# Fitting a minibinder to the helical face of a DUF1885 protein

A surface that mixes oily and charged side chains poses an awkward problem. Covering the oily ones releases water, but covering a charge without giving it a partner is costly. The target here, a DUF1885 domain-containing protein from Bacillaceae, offers such a surface, mostly helical, with leucine and aromatic rings near lysine and glutamate.

The target sequence: MGQHASIVMNDREPISLEIIYKYIDYYKGITAKTGEQLGWEYSETAFPYEICQEHERLLILRSVQPGFNHIYIGIIQSEDESAEAVQIYLPASSAHGDKGKANELCKFLAKKMKGELHLFNGKVMRFT

The starting binder, 69 residues long: MSEAAKIFKYIDNASGFISYLEFEGKDDEKVKKIIRENKKIIKKLLKILISKKILILPDDLQDIYKEEN

The predicted pose of the binder on its target:
Amino acid sequence: MGQHASIVMNDREPISLEIIYKYIDYYKGITAKTGEQLGWEYSETAFPYEICQEHERLLILRSVQPGFNHIYIGIIQSEDESAEAVQIYLPASSAHGDKGKANELCKFLAKKMKGELHLFNGKVMRFT
Amino acid sequence: MSEAAKIFKYIDNASGFISYLEFEGKDDEKVKKIIRENKKIIKKLLKILISKKILILPDDLQDIYKEEN
Repeated sequence: MGQHASIVMNDREPISLEIIYKYIDYYKGITAKTGEQLGWEYSETAFPYEICQEHERLLILRSVQPGFNHIYIGIIQSEDESAEAVQIYLPASSAHGDKGKANELCKFLAKKMKGELHLFNGKVMRFT
Repeated sequence: MSEAAKIFKYIDNASGFISYLEFEGKDDEKVKKIIRENKKIIKKLLKILISKKILILPDDLQDIYKEEN
């Protein structure tokens, strides 16, 4: 059974995969710079995925590293169709490492996007 | 590996463990206590690295490790 978190946007601005790519690239960049200070390949641990665009509204983060498999990131309409949301989805075939990373990534994205995050555990976080 | 790198690796490993526990979302006070205590430890260690300028960490990365609930 799959699991998901959602980032709900209140300002009705359109969400695009380009914006999501930009924030992920930024994350990869800052982890790489941190790794340089530490003499360690921290960015490969922090983001052990390759980004694959499967659809105009769907990214799949894929990994071949032990303990990781995939994370799905899509753009969906909210239930009442008044706004768009980002969904971070883990199919049943997701690995243990994907769960920890997806939980971390959804918080990072929600903060950058200033959205309302509905976490995998059912809690709600708001970022302004 | 430098002392700073060893400390940061501990911080990152502990943060990943906490993130997984939060994902599981068990309604168990022992688990909730483990999460809270480890978050306090992570914040203290990270503050040491940053305040002594041993590690320059962007705010967006600091926020990942300093997250409050």

Structures and outcomes are all computed, so every ranking comes from prediction and none from experiment. Each round changes one binder residue in the running best, initially the starting design.

## The binder's loop and helix 3

Round 1 changes Leu57 to Val in the loop, where the leucine rests against the target's Thr34. The variant ranks far worse and is dropped. The model cannot place it on the target with confidence, so there are no new contacts to interpret. Valine may be too short, or its branch near the backbone may distort the loop.

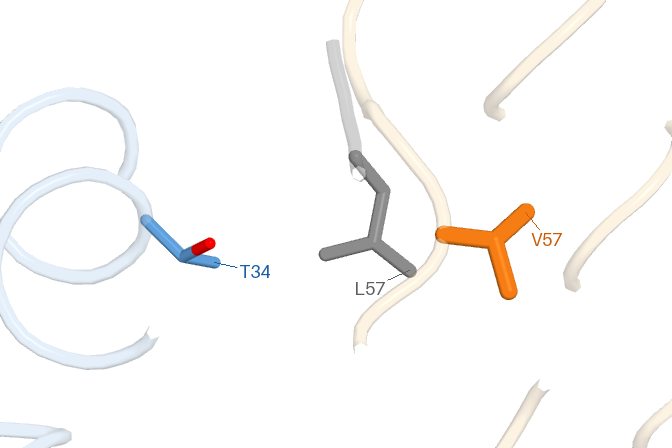
Leu57 to Val by the target's Thr34, with the variant overlaid on the earlier pose, the old side chain gray, the new one orange and target residues blue. Throughout, dashed lines are the polar contacts of just the one model drawn; the text follows the consensus of the predictions, so the two can differ.

In round 2, Asp60 to Glu lengthens an acid in helix 3 that lies against the target's Tyr26, hydrogen-bonds to it and forms a salt bridge with Lys112. This ranks worse, so Asp60 stays. Glutamate keeps the salt bridge and touches Tyr26 and Phe108, but the hydrogen bond is gone. The extra carbon probably carries the carboxylate past its partner.

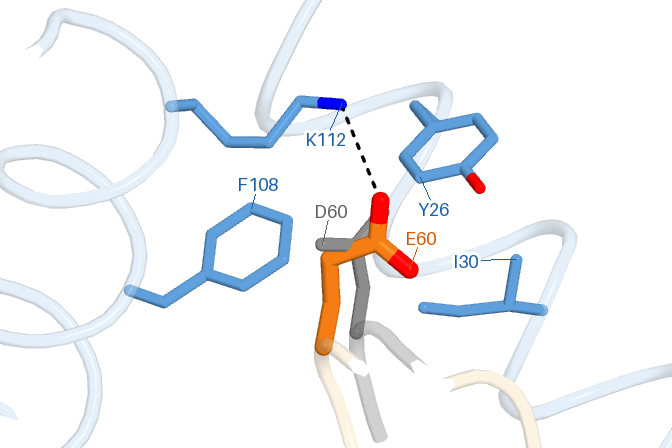
Asp60 to Glu, with the target's Tyr26, Phe108 and Lys112.

Round 3, Glu67 to Asp, shortens an acid just beyond helix 3 that leans on the target's Lys107 and pairs with its charge. The ranking holds steady, and Glu67 is retained. Aspartate gives up the packing but keeps the salt bridge, suggesting that either length will do here.

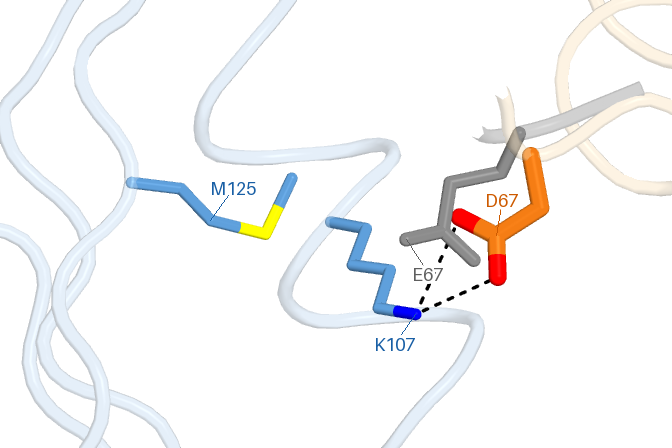
Glu67 to Asp, with the target's Lys107 and Met125.

Back in the loop, round 4 tries Ile56 to Glu, at a residue whose backbone hydrogen-bonds to the target's Gln37. It ranks far worse and is discarded. The backbone bond survives, so the contacts do not explain the fall. Perhaps a flexible, charged side chain supports the loop's shape poorly.

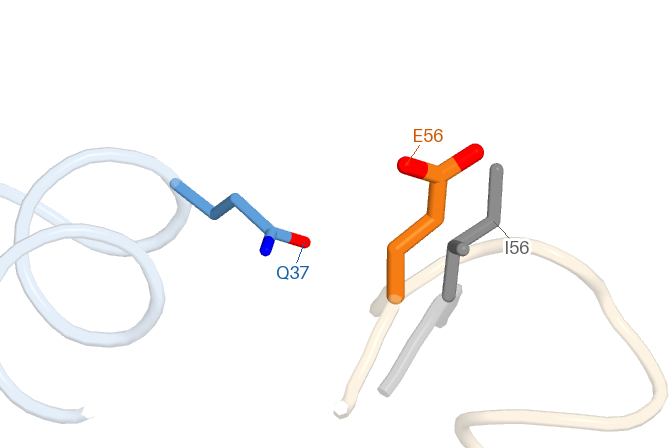
Ile56 to Glu, beside the target's Gln37.

## Helix 1 beside Trp40 and Tyr42

Round 5 changes Asp12 to His in helix 1, where the aspartate only grazes the target's Trp40, Tyr42 and Thr45. The design ranks better and becomes the running best. Histidine settles against Tyr42 and Thr45 and hydrogen-bonds to Tyr42. A polar ring plausibly suits this aromatic, hydroxyl-bearing patch better than a small acid that prefers water. Contacts shift elsewhere too, with the binder's Ile54 reaching the target's Gln37 and Leu38.

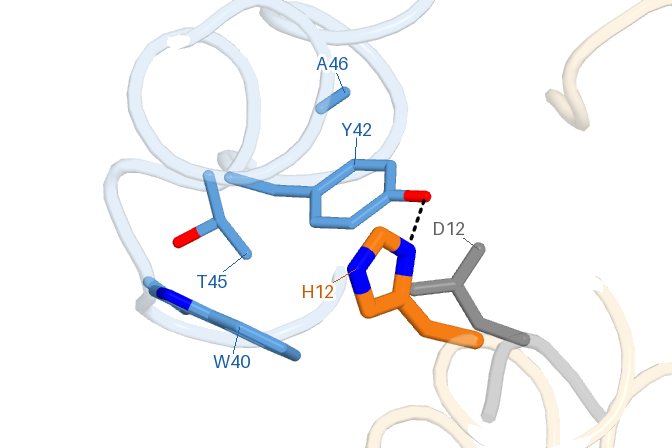
Asp12 to His, with the target's Trp40, Tyr42, Thr45 and Ala46.

One helical turn away, the binder's Lys9 lies against the target's Trp40, and round 6 tests Lys9 to Arg. The variant ranks about the same, leaving Lys9 in place. Arginine meets the same ring, and either long, positive side chain seems able to cover it. The binder's His12 loses its hydrogen bond here without evident cost, so that bond alone may not explain round 5.

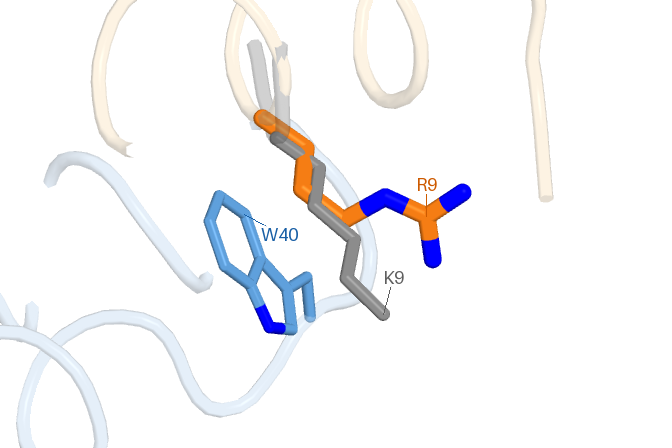
Lys9 to Arg, against the target's Trp40.

## The loop at Gln37

Round 7 makes the change Ile56 to Leu. In the running best, this isoleucine touches the target's Lys33 and Gln37, while its backbone hydrogen-bonds to Thr34 and Gln37. Leucine ranks worse and is set aside. It keeps both backbone bonds and the Lys33 contact, but shifts its packing from Gln37 to Ile30. Since the two side chains are equally large and similarly oily, shape is the likely difference.

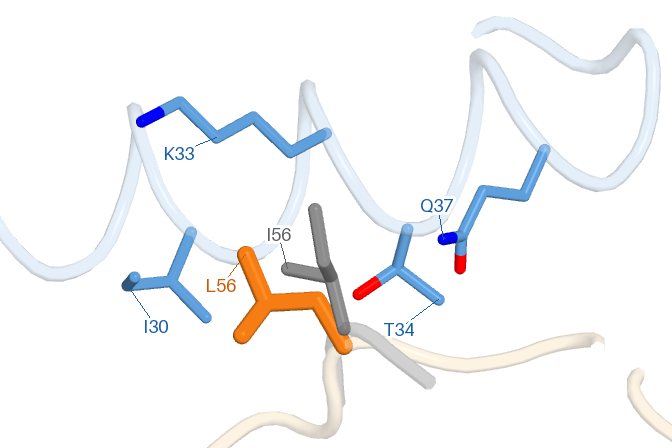
Ile56 to Leu, with the target's Ile30, Lys33, Thr34 and Gln37.

Round 8 swaps the same residue, with the same partners, for something smaller and more polar: Ile56 to Thr. The ranking hardly moves, and Ile56 remains. Threonine keeps only the backbone bond to the target's Gln37, so the side-chain packing appears dispensable. Isoleucine and threonine both branch at the beta carbon, unlike leucine and glutamate, and that branch may hold the loop in a useful shape.

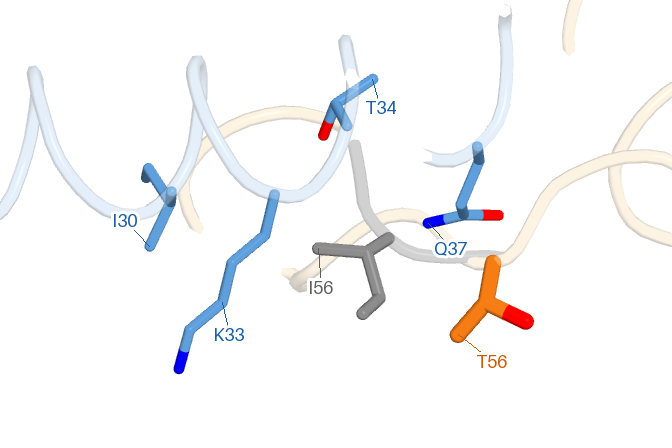
Ile56 to Thr, with the target's Ile30, Lys33, Thr34 and Gln37.

## Along helix 1

The binder's Phe23 nestles among the target's Gln3, Leu90, Lys99, Asn103 and Phe120. Round 9 changes Phe23 to Gln, and the result ranks far worse, so the phenylalanine stays. Glutamine reaches only Asn103 and Phe120, and a new salt bridge from the binder's Glu24 to the target's Lys99 does not compensate. This pocket probably needs a broad nonpolar group to fill it.

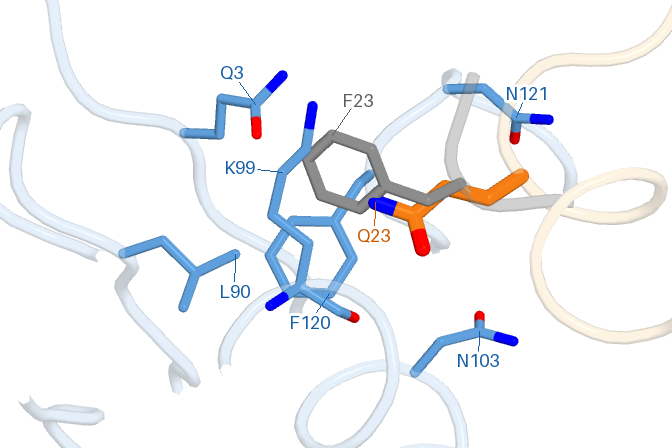
Phe23 to Gln, among the target's Gln3, Leu90, Lys99, Asn103 and Phe120.

At the other end of the helix, round 10 tries Ala4 to Leu, where alanine just brushes the target's Leu38. It ranks level with the running best and is not adopted. The new leucine does make proper contact with Leu38. That target residue already has binder partners, so further cover may add little.

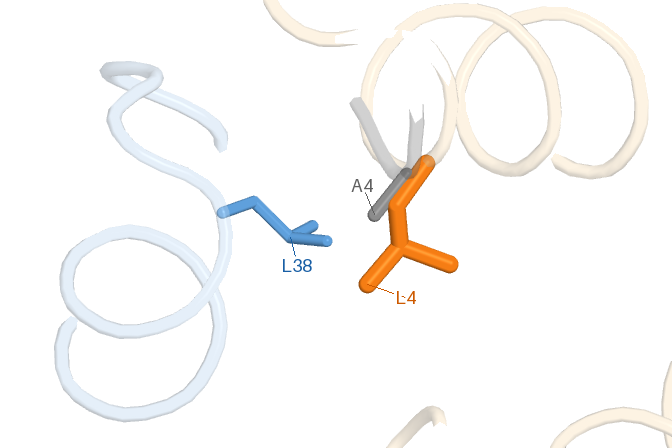
Ala4 to Leu, beside the target's Leu38.

Round 11, Tyr20 to Phe, removes the hydroxyl from a ring that sits against the target's His96 and Lys99. There is no real change in rank, and Tyr20 is kept. Phenylalanine has the same neighbors, which suggests that the ring supplies most of what this position offers in this design.

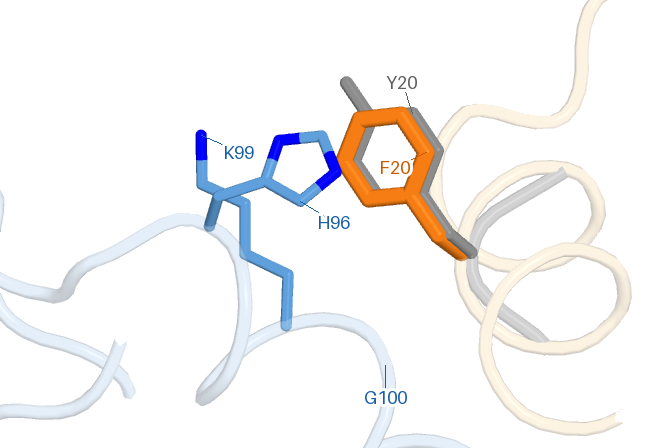
Tyr20 to Phe, with the target's His96, Lys99 and Gly100.

In round 12 the change is Ala5 to His, at a residue in glancing contact with the target's Leu38 and Trp40. The two designs rank about equally, so Ala5 stays. Histidine rests on Trp40, but a contact at the fringe of the site may be too exposed to count for much.

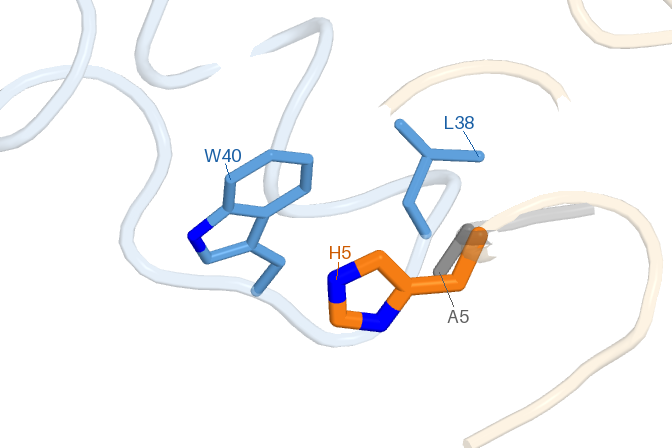
Ala5 to His, near the target's Leu38 and Trp40.

Round 13 changes Ser19 to Gln. The serine touches the target's Gly100 and Glu104 and hydrogen-bonds to Asn103 and the Gly100 backbone. Glutamine ranks better and is carried forward in the running best. It keeps the packing and the bonds to Asn103, trading the Gly100 bond for one to Lys107. Its longer, neutral amide seems well suited to a patch with opposite charges close together. The loop also resettles, with the binder's Leu55 taking over from Ile54 against the target's Gln37 and Leu38, so the gain may not be wholly local.

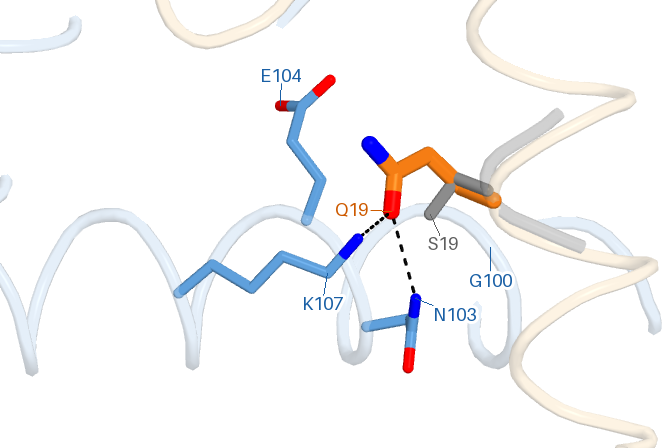
Ser19 to Gln, with the target's Gly100, Asn103, Glu104 and Lys107.

## Around Glu104 and Tyr42

In helix 3, the binder's Ile64 lies against the target's Tyr27 and Glu104. Round 14 tests Ile64 to Asp, which ranks far worse and is rejected. No reliable bound arrangement emerges. Judging from the earlier structure, the change probably strips nonpolar cover from Tyr27 while putting a negative charge beside Glu104.

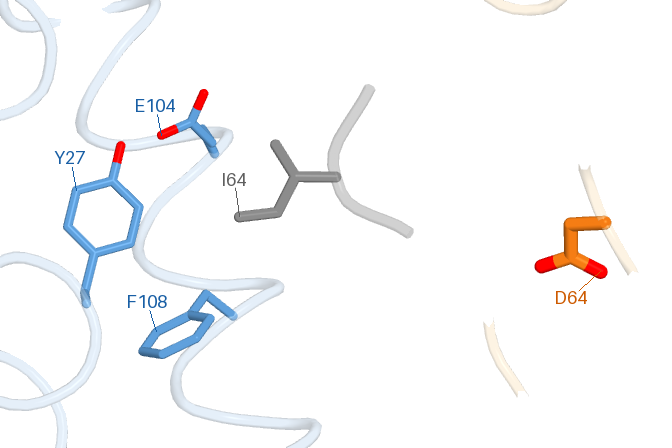
Ile64 to Asp, overlaid on the earlier pose, with the target's Tyr27, Glu104 and Phe108.

Round 15 tries Ser15 to Arg in helix 1, where serine makes only faint contact with the target's Glu104. The variant ranks worse, and Ser15 stays. Arginine forms a salt bridge with Glu104 and a hydrogen bond to Tyr42, while the binder's Tyr20 loses a hydrogen bond it now has with the target's His96, and the loop contacts shift. The cause is unclear, but fitting in a bulky charge may cost more than its new bonds return.

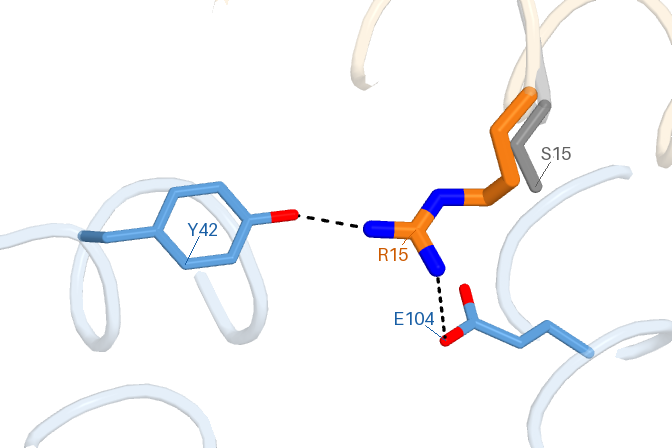
Ser15 to Arg, with the target's Tyr42 and Glu104.

Round 16 changes Phe8 to Leu, replacing a helix 1 ring that contacts the target's Thr34, Leu38 and Tyr42. The ranking is essentially unchanged, and Phe8 is retained. Leucine keeps Leu38 and Tyr42 and exchanges Thr34 for Trp40. Nonpolar bulk appears sufficient here, aromatic or not.

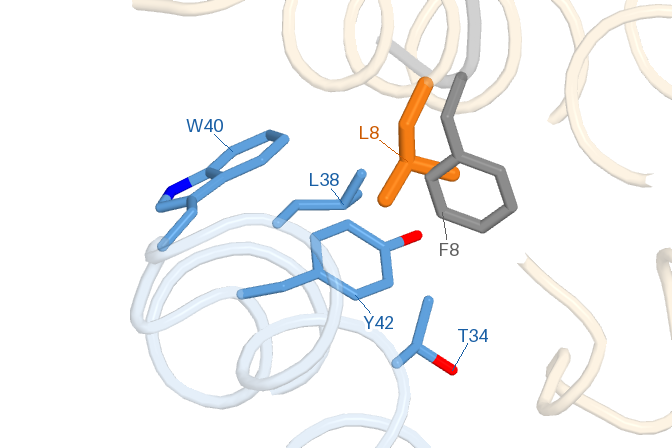
Phe8 to Leu, with the target's Thr34, Leu38, Trp40 and Tyr42.

## The whole interface

The best design overall carries Asp12 to His and Ser19 to Gln. It ranks far better than the start and has a confidently predicted interface, though whether it really binds is unknown.

Its sequence: MSEAAKIFKYIHNASGFIQYLEFEGKDDEKVKKIIRENKKIIKKLLKILISKKILILPDDLQDIYKEEN

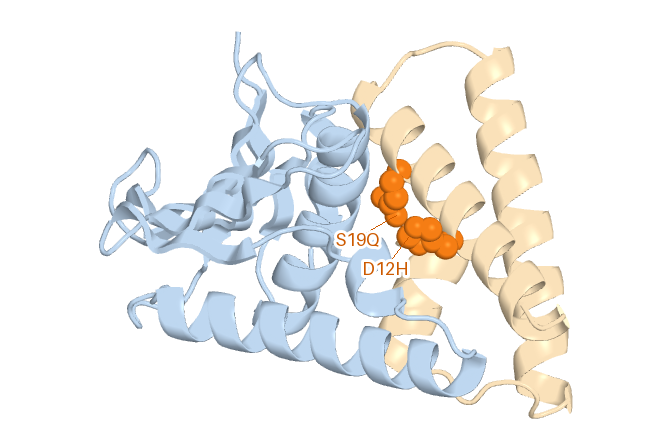
The final complex, with the target pale blue, the binder pale orange and the changed side chains, His12 and Gln19, as orange spheres.

The predictions favor a binder with nonpolar anchors: Phe23 in the pocket by the target's Leu90 and Phe120, Ile64 against Tyr27, and Leu57 near Thr34. Among the polar positions, they favor histidine at 12 beside the target's Tyr42, glutamine at 19 reaching Asn103 and Lys107, and aspartate at 60 meeting Tyr26 and Lys112. Binder position 56 appears to want a beta-branched side chain.

There is more freedom at binder positions 4 and 5, and similar side chains serve about equally at 8, 9, 20 and 67. What the predictions discourage is shortening Leu57, making Phe23 or Ile64 polar, lengthening Asp60, putting leucine or glutamate at 56, or placing arginine at 15, even with a salt bridge on offer.